# Side-chain substitutions in a nanobody against holo-[acyl-carrier-protein] synthase

The site on bacterial holo-[acyl-carrier-protein] synthase posed a problem of mixed chemistry: its helices placed nonpolar side chains among charged ones, beside a glycine-rich loop. A binder had to cover this surface without leaving buried polar groups unpaired.

Target sequence: MPIVGHGVDLTEIDRVARMLDEHGVRFRDRVFTAAEQSYAEAARRGRAERYAARFAGKEAVLKALGTGLRGGMRWTEIAFEHTPRGGPVVALSGRCRVVADGLGVVAWHVSFSHVRGPGGESHGSGLALASVIAWGEEPLRATSGAGC

Starting nanobody: EVQLVESGGGLVQPGGSLRLSCAASGFTFSMYDMSWVRQAPGKGLEWIGRINFLGGTNYNPSLKSLVTISRDNSKNTLYLQMNSLRAEDTATYYCAKDKDIFSAGGNDISELDYWGQGTTVTVSS

Predicted complex (target, then binder):
Amino acid sequence: MPIVGHGVDLTEIDRVARMLDEHGVRFRDRVFTAAEQSYAEAARRGRAERYAARFAGKEAVLKALGTGLRGGMRWTEIAFEHTPRGGPVVALSGRCRVVADGLGVVAWHVSFSHVRGPGGESHGSGLALASVIAWGEEPLRATSGAGC
Amino acid sequence: EVQLVESGGGLVQPGGSLRLSCAASGFTFSMYDMSWVRQAPGKGLEWIGRINFLGGTNYNPSLKSLVTISRDNSKNTLYLQMNSLRAEDTATYYCAKDKDIFSAGGNDISELDYWGQGTTVTVSS
Repeated sequence: MPIVGHGVDLTEIDRVARMLDEHGVRFRDRVFTAAEQSYAEAARRGRAERYAARFAGKEAVLKALGTGLRGGMRWTEIAFEHTPRGGPVVALSGRCRVVADGLGVVAWHVSFSHVRGPGGESHGSGLALASVIAWGEEPLRATSGAGC
Repeated sequence: EVQLVESGGGLVQPGGSLRLSCAASGFTFSMYDMSWVRQAPGKGLEWIGRINFLGGTNYNPSLKSLVTISRDNSKNTLYLQMNSLRAEDTATYYCAKDKDIFSAGGNDISELDYWGQGTTVTVSS
């Protein structure tokens, strides 16, 4: 059960709110899957917070996989969903999944948190945090010496 | 037409600090990731770091303690703060634009489609 990587990211909720206001569907489609957008748009409050948490999660996954990322990865290849228990899970697709598989990643642990800035809803300094751990499977060849 | 214009280079003594600016025009700056890259005399290109469109940064590990990248989307300007400069930091410094707004992070300079002309930093006593 080795750790393959660990990533943490903080994303300013106000910056995400400004992107949503200024760029609309162009921003949402750039970064978020349809399912992620449906989840965030269902919020009566905290729409920008839901988007910010997903973005922070995507950044955290990229950090966990390493800073030497290859071209061709897209933001939508990293998607966050919730289990019946309500906790976040991540699904990788496309090139991001290929990279994770090549590193031996078999499981992800994901945690989101947030804080609000002084003055409550006035925002300004509100932050979304994501922390992810990538877990690998123990290499089988450690027992057999199956070659190089 | 995309234009990137670096400024702020010059002569600085070892141990000194310098802040470079990159004025961007001809594209929707706020939607793109941006990078700083440098080239020392007689050497290849060295990626310094990337700042995503929301302000998150990712740095070349060998330079992480020496540099800070920031952006001001209201001014269409990218910044590079450099501290504790040494002679080996003498180089031409370029800002560069990611070619695709859909790309997620990375330090692959082949993904940078427009480059400024560069600004020269000389670290010498």

All structures and effects on binding were computed, not measured. Numbering was sequential along each chain, with no antibody scheme applied.

Initially, binder CDR1 met target H23, R26 and R30, CDR2 covered a patch around target F55, and CDR3 reached target M73 to W75. Each variant was made from the baseline, the best design so far, which changed only where stated.

## D to Y at position 100 and G to D at position 105

With these substitutions, the nanobody was predicted to bind about as well as before. Binder Y100 only grazed target L69 and M73, and D105 found no stable partner. The pose shifted, pairing binder R50 with target E59 but separating binder F53 and I101 from target R30, changes that may have offset each other.

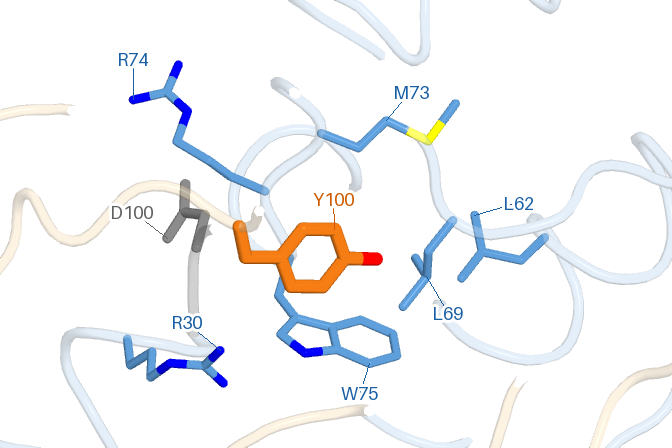
D to Y at position 100 (old side chain gray, new orange), with the old binder laid onto the new pose near target L69 and M73 (blue). Each close-up shows one of several predicted models, with close polar atoms joined by dashes; the discussion ignores those that don't recur across predictions.

## F to Y at position 53

Predicted engagement of the target waned. Binder F53 had nestled among target M19, F27, R30, V31, F55 and W75, whereas the variant could not be placed reliably. This largely nonpolar pocket probably offered the added hydroxyl no partner.

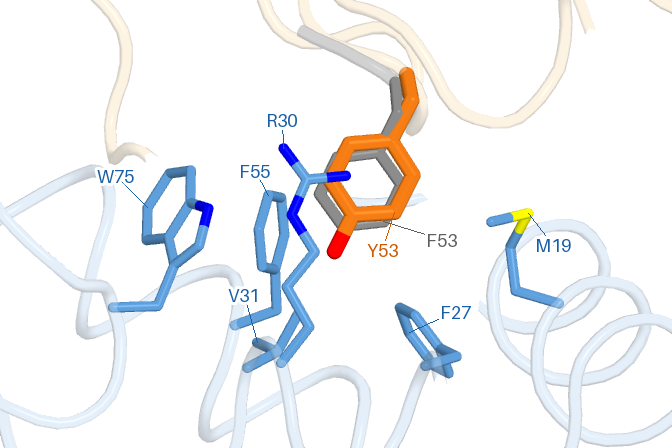
F to Y at position 53, with target F27, V31, F55 and W75.

## L to D at position 54

Against the baseline, this variant lost heavily on predicted affinity. Binder L54 had rested against target R15, M19 and F55, and aspartate left the binding mode uncertain. Despite the nearby arginine, nonpolar coverage apparently mattered more than charge pairing.

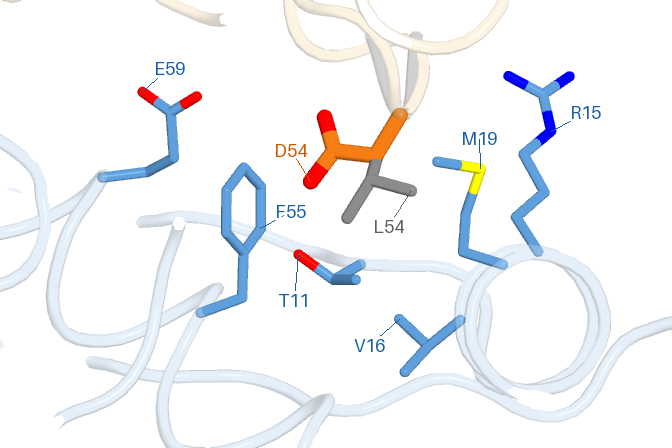
L to D at position 54, overlaid on the earlier pose with target R15, M19 and F55.

## L to N at position 54

The computed verdict was a large loss. Again no dependable pose emerged. Because asparagine is neutral and close to leucine in size, polarity alone seemed enough to disrupt this contact.

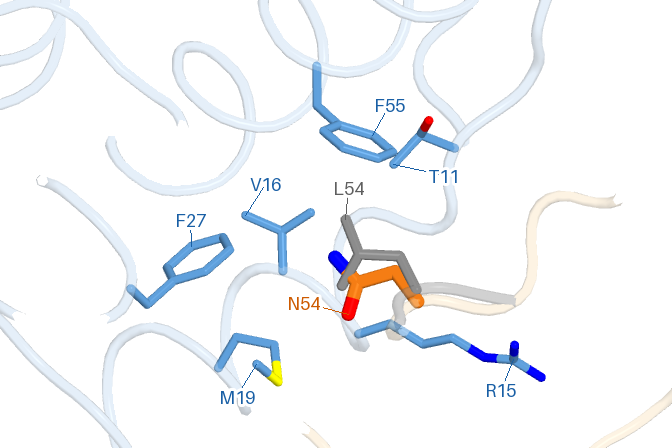
L to N at position 54, overlaid on the earlier pose with target R15, M19 and F55.

## S to R at position 30 and F to R at position 53

As a result of this pair, much predicted affinity was lost. Binder S30 had hydrogen-bonded to target H23, but the variant had no well-defined placement. A charge in the pocket occupied by binder F53 was a plausible cause, although neither substitution was isolated.

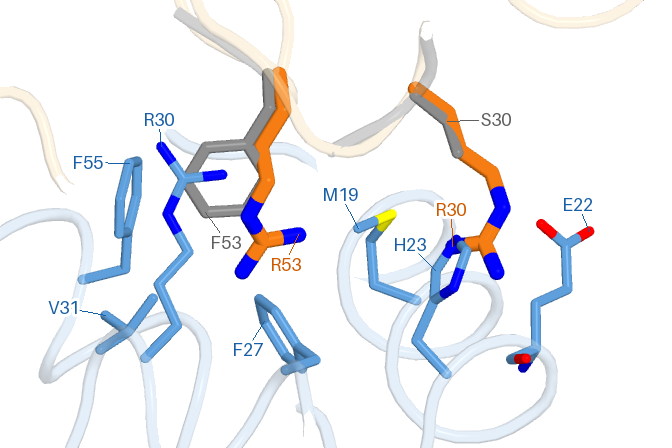
S to R at position 30 and F to R at position 53, overlaid on the earlier pose with target H23, F27 and F55.

## M to D at position 31 and F to D at position 53

Modelled affinity worsened sharply. Binder M31 had lain against target H23 and R26, and the variant yielded no trustworthy pose. Any attraction to target R26 and R30 presumably failed to repay the removal of two nonpolar side chains.

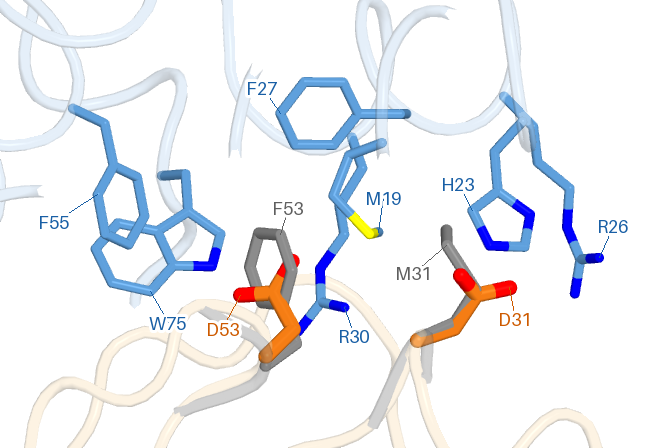
M to D at position 31 and F to D at position 53, overlaid on the earlier pose with target R26, R30 and F55.

## I to G at position 101

With glycine here, predicted binding ended up about the same. Binder I101 had packed against target R30 and hydrogen-bonded to it through the backbone. G101 kept neither contact, suggesting that both were dispensable.

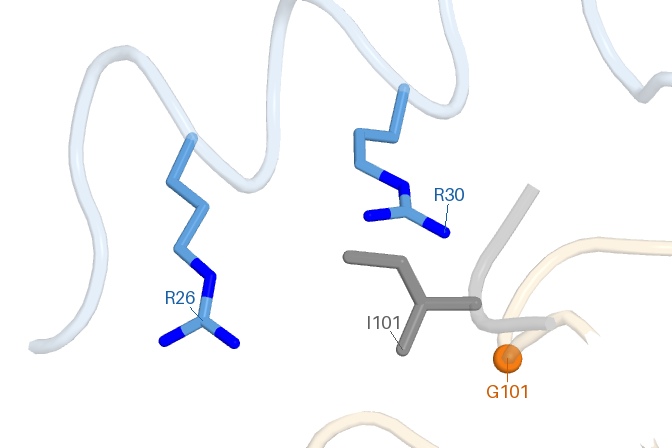
I to G at position 101, with target R26 and R30.

## K to R at position 99 and A to V at position 104

Predicted engagement intensified, and this variant became the baseline. Binder V104 retained alanine's contacts with target L62 and W75 and its backbone bond to M73, while adding packing against R70 and M73. Some contacts with target R15 and R30 disappeared elsewhere. Binder position 99 had no steady partner before or after, so valine's extra nonpolar bulk was the likelier, though unproven, explanation.

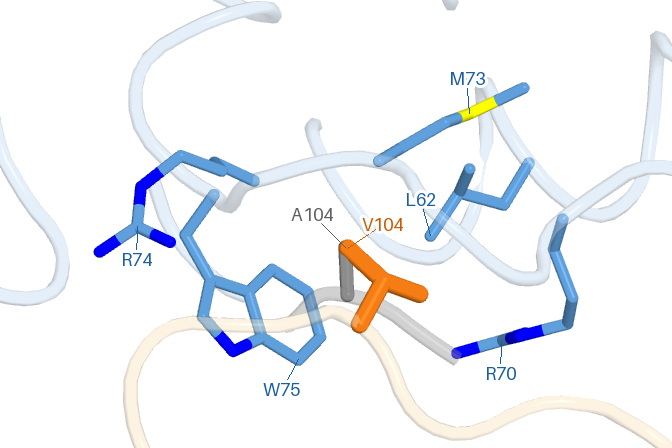
A to V at position 104, with target L62, R70, M73 and W75.

## S to N at position 30

Against the new baseline, this variant lost on predicted affinity. Binder S30's hydrogen bond to target H23 gave way to glancing contacts with M19, E22 and H23. The longer amide probably fitted that bond poorly, and new polar contacts elsewhere did not compensate.

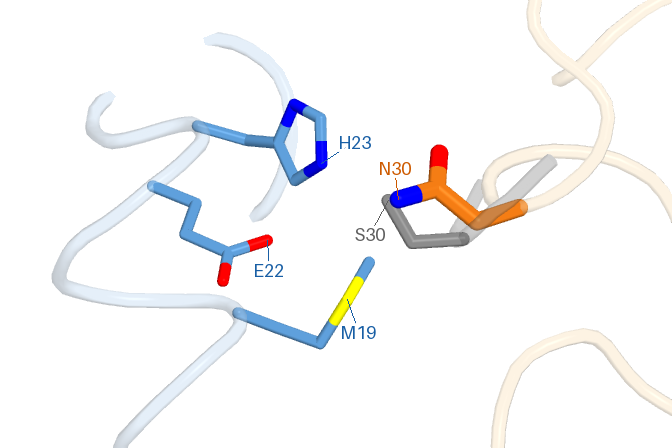
S to N at position 30, with target M19, E22 and H23.

## N to S at position 58 and G to N at position 105

This pair registered a predicted loss. Binder position 58 gave up only faint contacts, while N105 lacked glycine's backbone hydrogen bond to target R70. Glycine may have permitted a turn suited to that bond, but the two effects were not separated here.

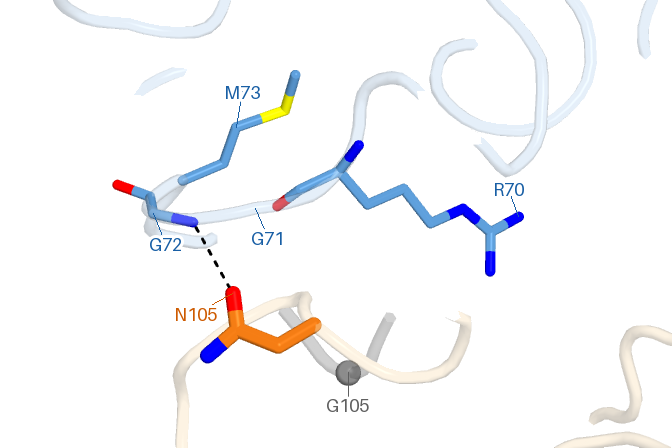
G to N at position 105, with target R70, G71 and G72.

## V to S at position 104

This substitution cost predicted affinity. Binder S104 formed backbone bonds with target G72 and M73 and still met W75, but lost valine's packing against L62, R70 and M73. Added hydrogen bonding apparently could not replace nonpolar contact.

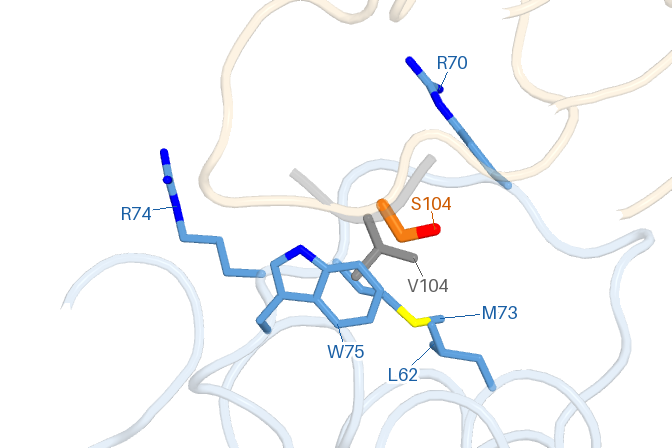
V to S at position 104, with target L62, R70, M73 and W75.

## V to R at position 104

Computed affinity for the target worsened. Binder R104 formed a salt bridge with target E59 and lay against L69 and W75, but surrendered the backbone bond to M73 and packing with L62, R70 and M73. A compact nonpolar group seemed the better fit.

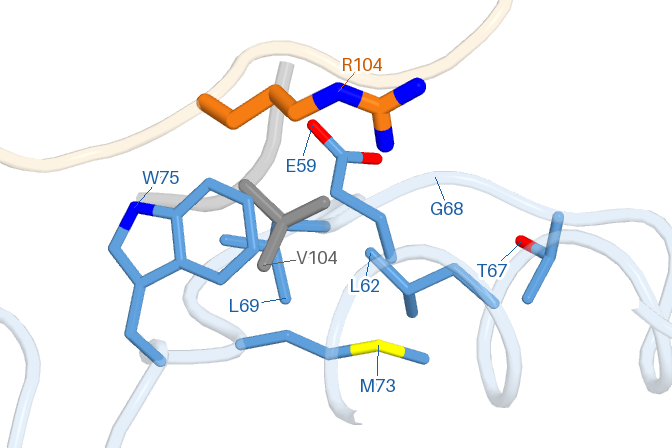
V to R at position 104, with target E59, L69 and W75.

## I to G at position 101 and F to Y at position 102

With both substitutions, the nanobody was predicted to bind worse. Binder positions 101 and 102 stopped packing against target R30; both hydrogen-bonded to target W75, and the tyrosine lay along M73 to W75. Glycine alone had been tolerated on an earlier baseline, which tentatively implicated the tyrosine.

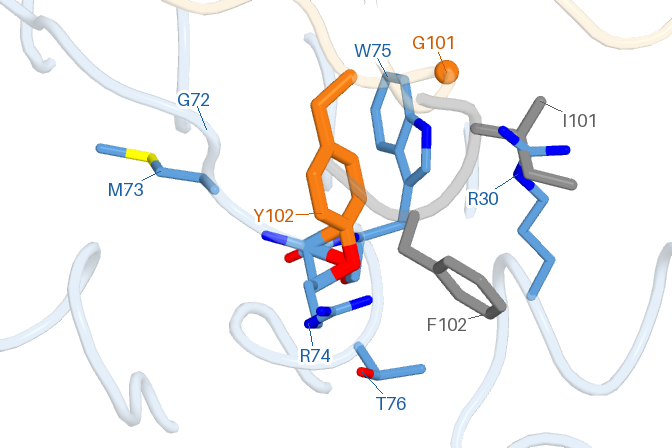
I to G at position 101 and F to Y at position 102, with the old binder laid onto the new pose near target R30, R74 and W75.

## N to S at position 58 and S to T at position 103

Predicted engagement persisted essentially unchanged. Binder T103 settled against target G72 and M73, whereas serine had only brushed the target, and S58 made no lasting contact. Tolerance of S58 here pointed toward binder N105 as the source of the earlier loss.

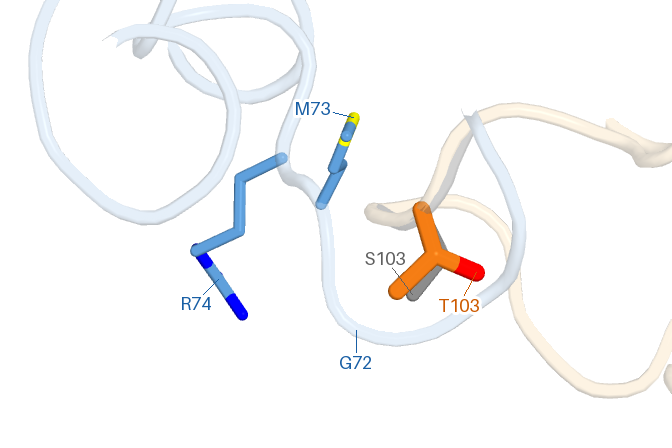
S to T at position 103, with target G72, M73 and R74.

## G to H at positions 105 and 106

This variant trailed the baseline in predicted affinity. The backbone bond from binder G105 to target R70 disappeared, and the histidines merely skimmed target L69 to G71. Bulky rings probably hindered the close approach of the two loops.

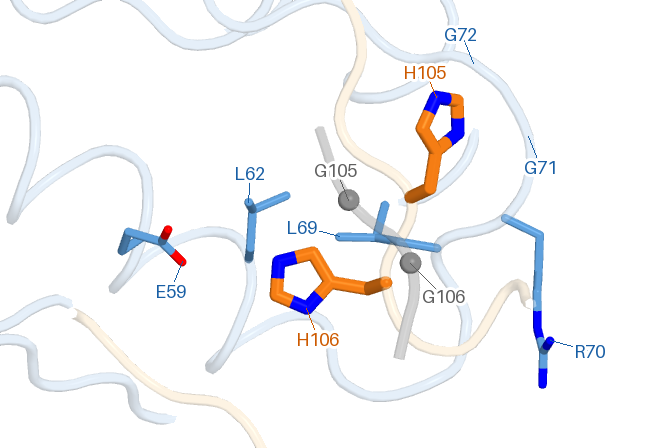
G to H at positions 105 and 106, with target L69, R70 and G71.

## L to Y at position 54

The modelled result was a large loss. Binder L54 had fitted against target R15, V16 and F55, while tyrosine gave no credible pose. Together with aspartate and asparagine, this suggested a space suited to a nonpolar side chain of moderate size.

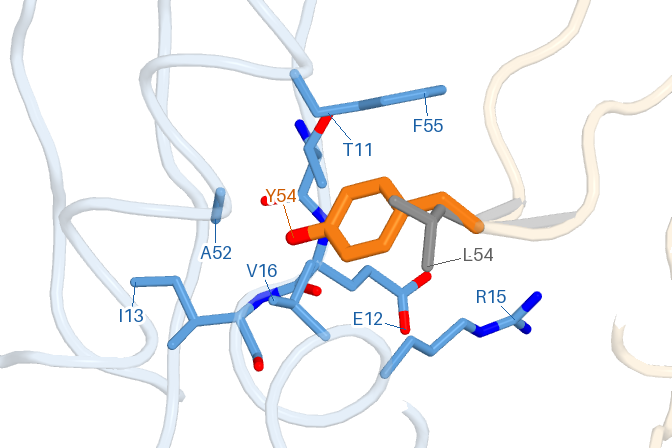
L to Y at position 54, overlaid on the earlier pose with target R15, V16 and F55.

## S to G at position 103

As a result of this substitution, much predicted affinity was gained, and the variant became the baseline. Binder G103 made a backbone hydrogen bond to target W75, which serine had only grazed. Binder F102 left target R74 and gained M19 and H23, while binder F53 released target M19. Glycine's backbone freedom probably let CDR3 seat the neighboring ring against the target's helices.

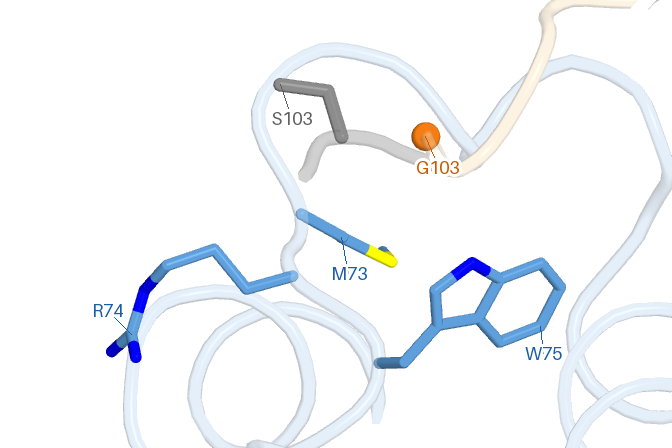
S to G at position 103, with target M73, R74 and W75.

## I to D at position 101 and F to V at position 102

Predicted affinity declined. Binder D101 gained salt bridges with target R26 and R30, but binder V102 reached only target R30, where phenylalanine had also covered M19, H23, R26 and F27. The exposed ion pairs probably could not offset the lost aromatic packing, although neither substitution was tested alone.

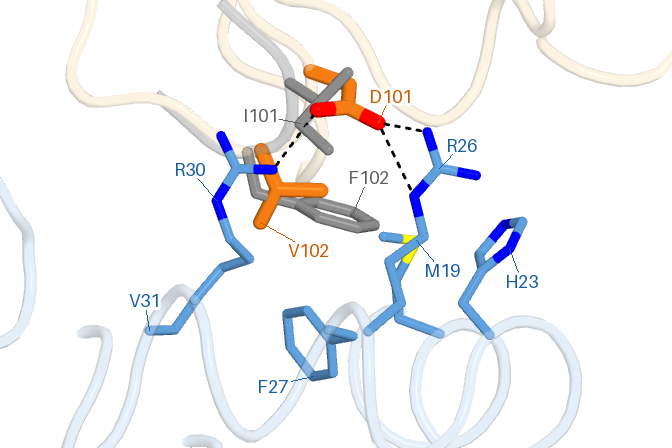
I to D at position 101 and F to V at position 102, with target M19, R26, F27 and R30.

## The final design and the target's preferences

The best design carried K to R at position 99, S to G at position 103 and A to V at position 104. It was predicted to bind far better than the start, with a confidently modelled interface.

Final nanobody: EVQLVESGGGLVQPGGSLRLSCAASGFTFSMYDMSWVRQAPGKGLEWIGRINFLGGTNYNPSLKSLVTISRDNSKNTLYLQMNSLRAEDTATYYCAKDRDIFGVGGNDISELDYWGQGTTVTVSS

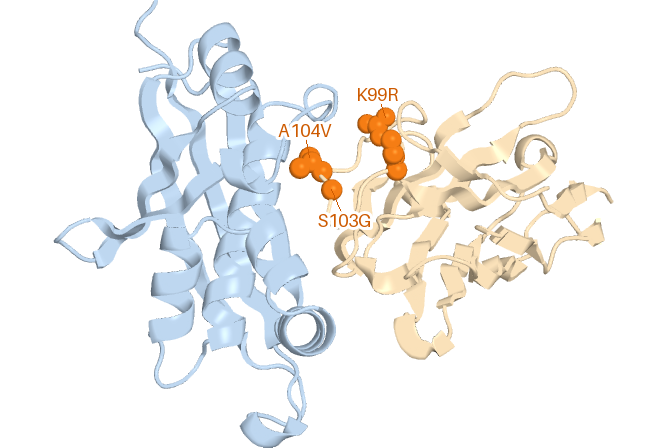
The final complex, with the target pale blue, the binder pale orange and side chains differing from the start as orange spheres.

The predictions favored a nonpolar core on the binder: phenylalanine at 53 against target F27, V31, F55 and W75, leucine at 54 beside target R15 and F55, phenylalanine at 102 across target M19 to R30, and valine at 104 against target M73 and W75. They also favored serine at binder position 30, bonded to target H23, and glycines at 103 and 105, whose backbones bonded to target W75 and R70. Binder positions 58 and 101 appeared more tolerant.

The predictions disfavored polar or charged replacements in the core, even tyrosine, and added bulk at binder positions 105 and 106 once the bond to target R70 had formed. Despite the site's many charges, salt bridges gained at the expense of nonpolar packing did not improve predicted binding.